Mutations in a minibinder directed at Betabaculovirus ORF9

The target was ORF9 from Betabaculovirus, possibly a single domain of it, with this sequence: MVSLVDLHAEQRRLREKWNNNYNEQTKILNQTNQTSLTVCEERLKEKKFLCERMRILLAEIDVIEKQMDSVRDRITAYLNKLL

The starting binder was a 72-residue helical design: SDEFVKMIKNIKNEDDVDKFAALVKKSASVALYDYVVDKIDEAGIDDEEKKFEILSGLFKYIQKTKAKRYKQ

The site on the target was largely helical. Nonpolar L29, C51, M54 and L58 formed its middle, W18 and Y22 lay toward one end, and charged residues included K47, R55, D62 and E65. The binder met it with helices 3 and 4. All structures and binding outcomes were computed rather than measured. Each candidate was made by mutating the baseline, the best binder so far.

The first candidate carried F59Y in helix 4, where the phenylalanine lay against target L29, C51, M54 and L58. Predicted engagement remained about steady, and the baseline was kept. Tyrosine touched the same residues, suggesting room for a hydroxyl but little benefit from it.

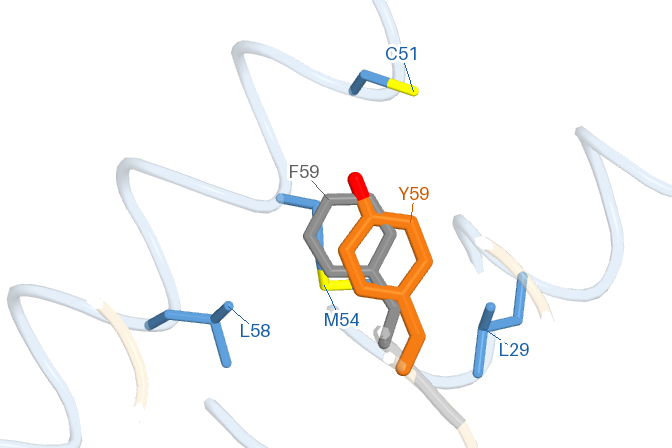
F59Y with target L29, C51, M54 and L58, showing the old side chain in gray, the new in orange and target residues in blue. Here and below, any dashes link polar atoms that lie close in one sampled model; the discussion ignores those that don't recur across predictions.

V30F replaced a helix 3 valine that touched target R55, L58 and A59. Modelled binding deteriorated. Phenylalanine lost L58, and the salt bridge from binder D34 to target R55 disappeared, perhaps because the ring was too bulky here.

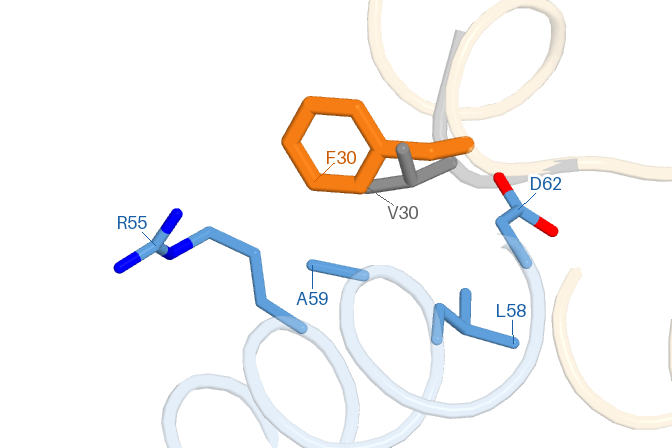
V30F with target R55, L58, A59 and D62.

Y33K changed a helix 3 tyrosine resting on target R55. Predicted affinity diminished sharply. Lysine touched target R55 and L58, while binder V30 lost its packing. Placing a positive charge beside arginine was probably unfavorable.

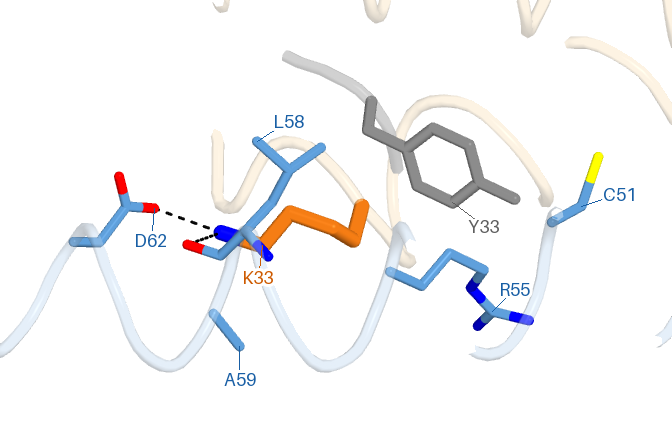
Y33K with target R55, L58 and A59.

K66Q replaced a helix 4 lysine that touched target I61 and formed salt bridges with D62 and E65. The candidate was predicted to bind better and became the baseline. Glutamine lay against target W18, Y22 and I61 and hydrogen-bonded to Q25. Binder S29 gained hydrogen bonds to target D62, while binder R69 lost both a salt bridge to target D69 and its proximity to the like-charged R72. A neutral amide apparently suited this position well enough to outweigh the lost salt bridges.

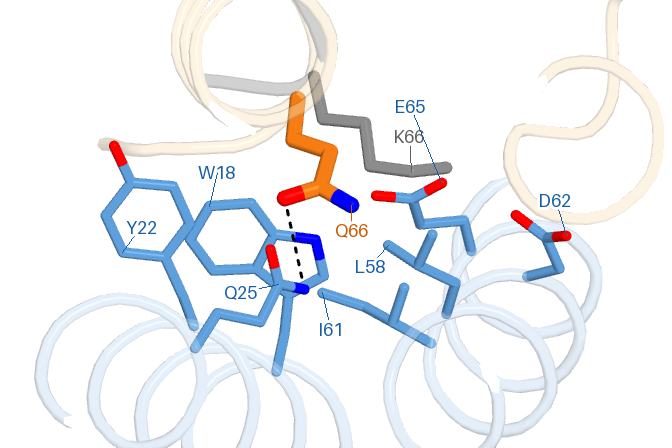
K66Q with target W18, Y22, Q25, I61, D62 and E65.

Y33F removed the hydroxyl from the tyrosine beside target R55. In a word, the prediction was worse. Phenylalanine kept R55 and reached L58, but binder S29 and V30 lost their hydrogen bonds to target D62. The hydroxyl may have helped seat helix 3.

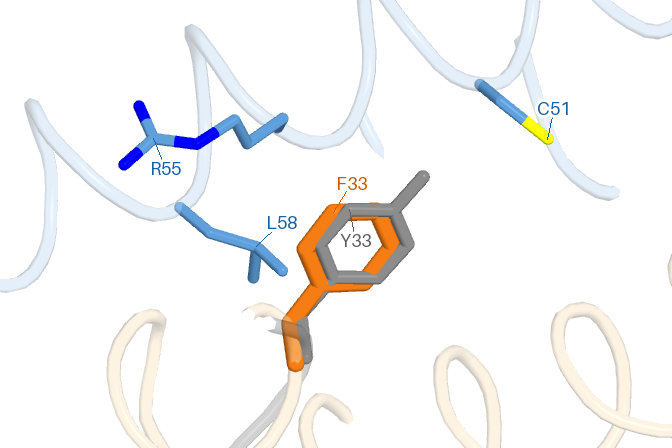
Y33F with target C51, R55 and L58.

E49M+S56A+F59Q altered helix 4, where E49 grazed target V39, S56 grazed target L29, T32 and N33, and F59 covered the nonpolar patch. The combination reduced predicted binding. M49 met target K47 and A56 remained marginal, while Q59 lost target C51 and L58. A polar amide on that patch was a plausible cause, though it was not tested alone.

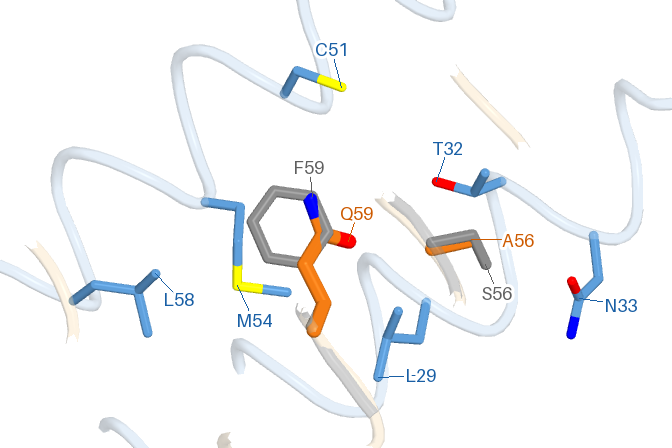
F59Q and S56A with target L29, T32, C51, M54 and L58.

Y33F+D34V+Q72R changed the ring and the acid that engaged target R55, plus the terminal glutamine against target R15. Computed engagement faded. F33 added target L58, but V34 made no lasting contact and R72 only brushed R15. Y33F had already been unfavorable alone, and losing the salt bridge may have contributed.

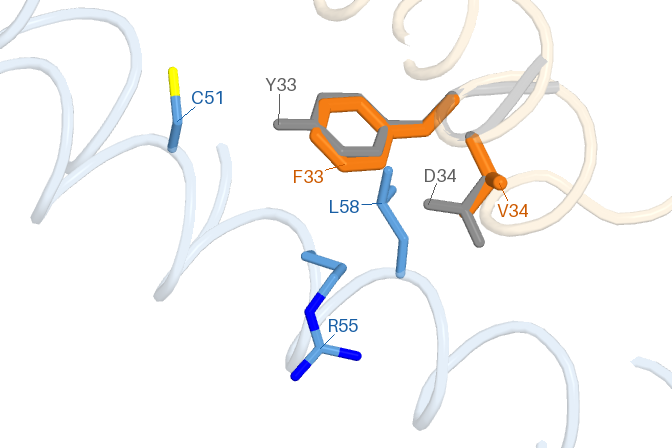
Y33F and D34V with target C51, R55 and L58.

E48W+Q66L+Y70L spanned helix 4. E48 had touched target L44, Q66 had bonded to target Q25, and Y70 had lain across target W18, E65, M68 and D69, hydrogen-bonding to the last. Predicted binding deteriorated. W48 added target K48 and C51, but both leucines gave up hydrogen bonds and L70 retained only W18. These losses may have outweighed the added packing.

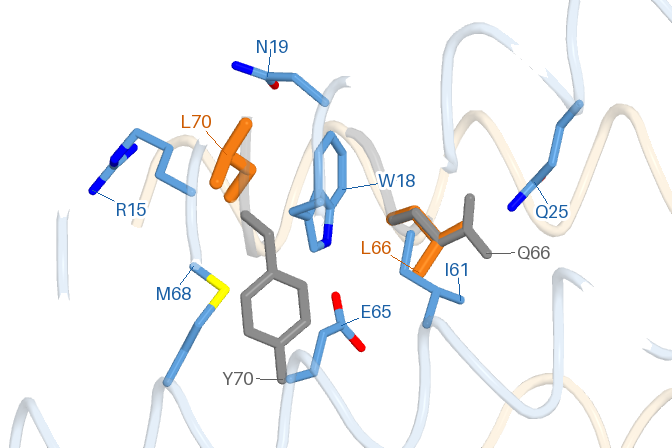
Q66L and Y70L with target W18, Q25, I61, E65 and M68.

Q63H replaced a helix 4 glutamine that hydrogen-bonded to target T26 and the Y22 backbone and touched Q25 and L29. Predicted affinity was roughly retained, so the baseline stood. Histidine bonded to target Y22, Q25 and T26, while binder F59 lost target L29, possibly an even trade.

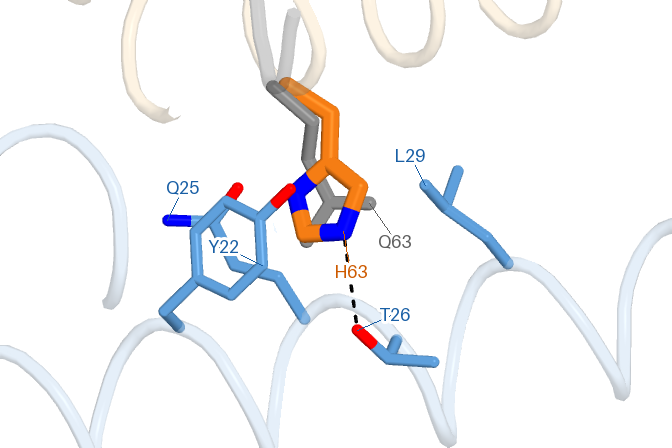
Q63H with target Y22, Q25, T26 and L29.

D34E+K60S+Q63T changed the aspartate paired with target R55, a lysine skimming target L29 and N33, and the glutamine bonded to target Y22 and T26. The candidate was expected to bind worse than the baseline. E34 lost the salt bridge despite keeping its charge, S60 remained peripheral, and T63 bonded to target Q25 instead. Binder S29 also lost its bonds to target D62. Side-chain length may have mattered at 34, 63 or both.

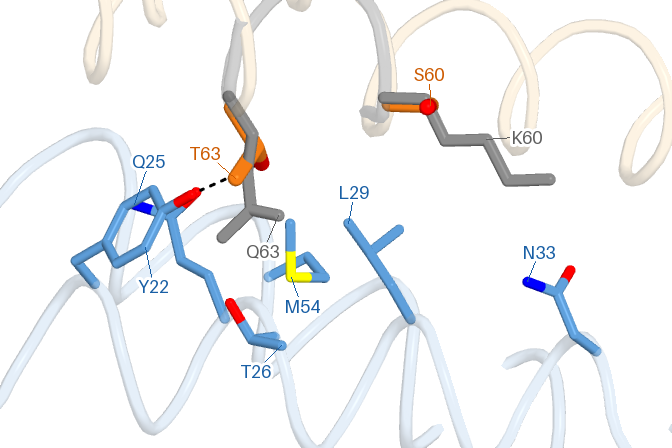
Q63T and K60S with target Y22, Q25, T26, L29 and N33.

F59L+Q66M+K71H altered the ring on the nonpolar patch, the amide bonded to target Q25, and a tail lysine against target W18. The predicted result was worse. L59 kept only target C51 and M54, M66 touched Q25 without a hydrogen bond, and H71 added target Y22. Reduced coverage at 59 or the missing amide at 66 could have been responsible.

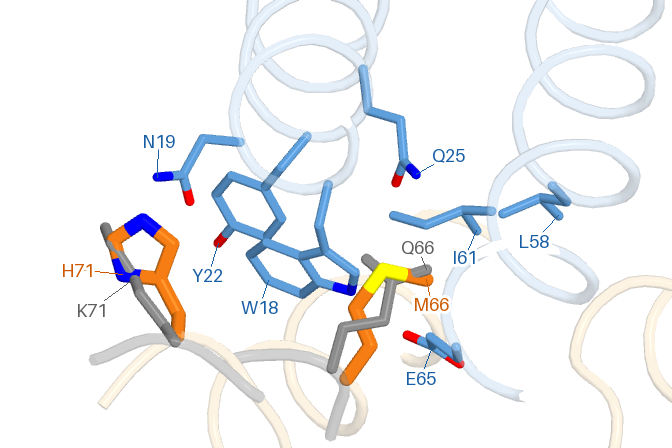
Q66M and K71H with target W18, Y22, Q25 and I61.

S56P+F59Y+A67K changed a serine lightly touching target L29, T32 and N33, the central phenylalanine, and an alanine against target Y22. Together they reduced modelled binding. P56 met target T32, Y59 lost target L58, and K67 stayed on Y22. Since F59Y alone had been tolerated in the starting design, strain from proline within helix 4 was a reasonable suspect.

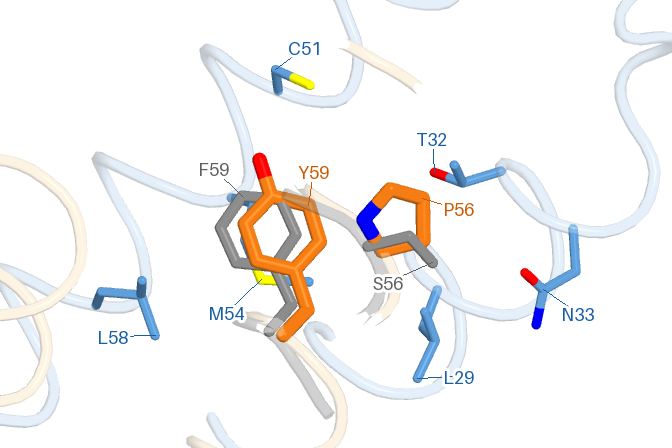
F59Y and S56P with target L29, T32, C51, M54 and L58.

E49N+E53F+Q63H replaced a glutamate grazing target V39, another with no consistent contact, and the glutamine bonded to target Y22 and T26. Predicted engagement intensified, and this candidate became the baseline. N49 lay against the target loop at L37 and V39 and hydrogen-bonded to the L37 backbone and K47. F53 just reached target T35, H63 bonded to target Y22, Q25 and T26, and binder L55 gained target C51. With Q63H about neutral alone, the new loop contacts were a plausible explanation, although E49N was never isolated.

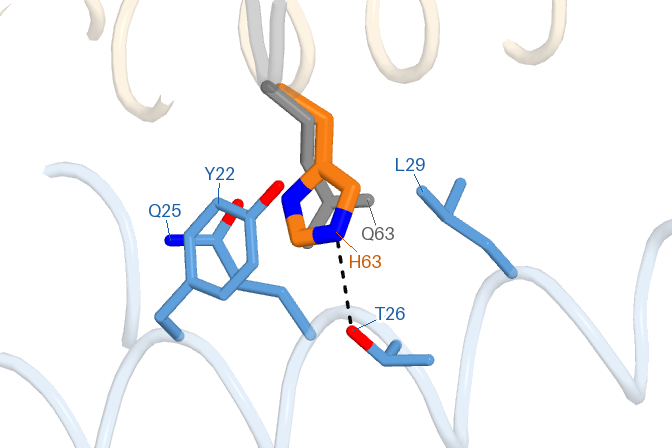
Q63H with target Y22, Q25, T26 and L29.

A28S+S29A+F59M changed a loop alanine grazing target D62, the helix 3 serine bonded to it, and the phenylalanine on target C51, M54 and L58. Modelled binding persisted about unchanged, and the mutations were not kept. S28 hydrogen-bonded to D62, perhaps standing in for the lost serine. M59 gave up target L58, but binder A29 and Y33 reached it, which may have compensated.

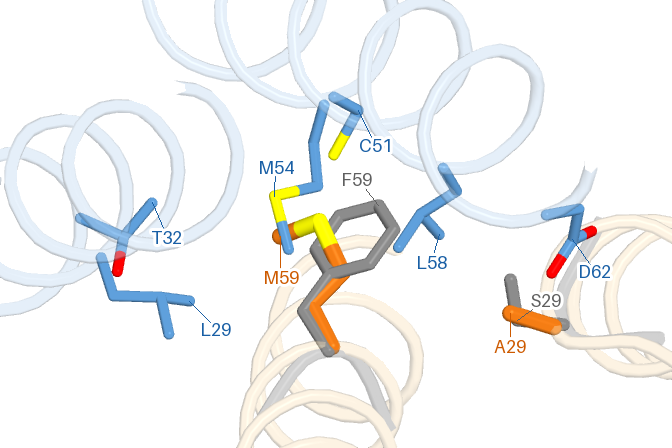
F59M and S29A with target C51, M54, L58 and D62.

K60L+Q66F+Y70W replaced helix 4 residues hydrogen-bonded to target N33, Q25 and D69, respectively. Predicted affinity diminished greatly. All those bonds vanished, as did the one from binder N49 to the target L37 backbone. L60 touched target L29, F66 lay against target W18, Y22, I61 and E65, and W70 bonded to E65. Added hydrophobic bulk apparently could not replace the polar pairings.

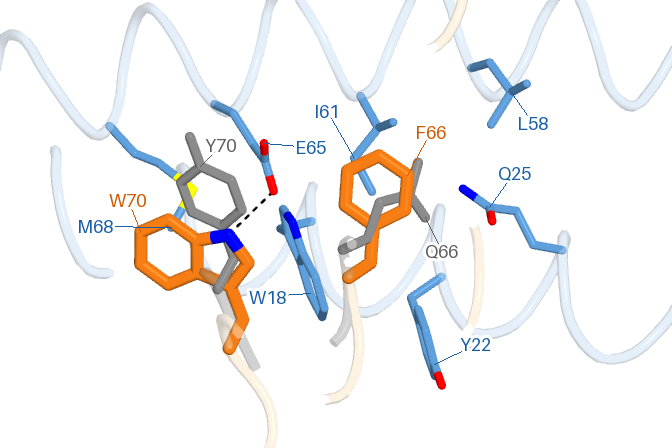
Q66F and Y70W with target W18, Y22, Q25, I61 and E65.

N49E+H63Q+Q66K restored starting residues at positions then bonded to target L37, K47, Y22, Q25 and T26. The candidate was predicted to bind worse. E49 formed salt bridges with target R43 and K47, and K66 with target D62 and E65, but the bonds to L37 and Q25 were lost, along with those from binder S29 to D62. This suggested that neutral polar groups fitted better than charges here, and that F53 alone did not sustain the gain.

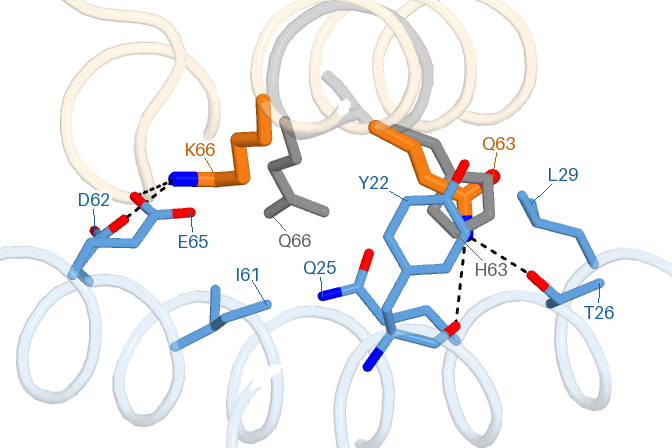
H63Q and Q66K with target Y22, Q25, T26, D62 and E65.

The best design carried E49N+E53F+Q63H+K66Q, had a confidently modelled interface, and was predicted to bind better than the start. Its sequence was: SDEFVKMIKNIKNEDDVDKFAALVKKSASVALYDYVVDKIDEAGIDDENKKFFILSGLFKYIHKTQAKRYKQ

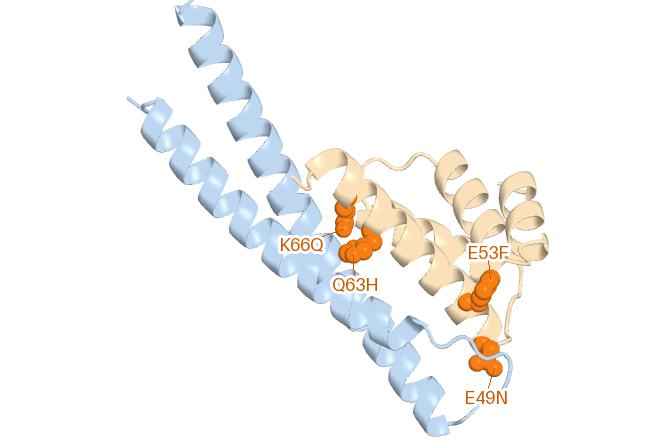
The final complex, with the target pale blue, the binder pale orange and side chains that differ from the start as orange spheres.

Overall, the predictions favored a nonpolar center flanked by hydrogen bonds. In helix 4, binder F52, L55, F59 and I62 covered the patch around target C51, M54 and L58. Position 59 tolerated tyrosine and, in one combination, methionine. On either side, the favored residues were asparagine at 49 for the target loop, histidine or glutamine at 63, glutamine at 66 for target Q25, and tyrosine at 70 for target W18 and D69. Only K66Q produced a predicted gain on its own. In helix 3, the predictions favored a serine near target D62, compact valine at 30, tyrosine at 33 and aspartate at 34 for target R55.

They disfavored phenylalanine at 30 or 33 and, especially, lysine beside target R55. On the weaker evidence of combined mutations, they also argued against proline within helix 4, glutamine or leucine at 59, and exchanging the hydrogen bonds at 66 and 70 for hydrophobic contact.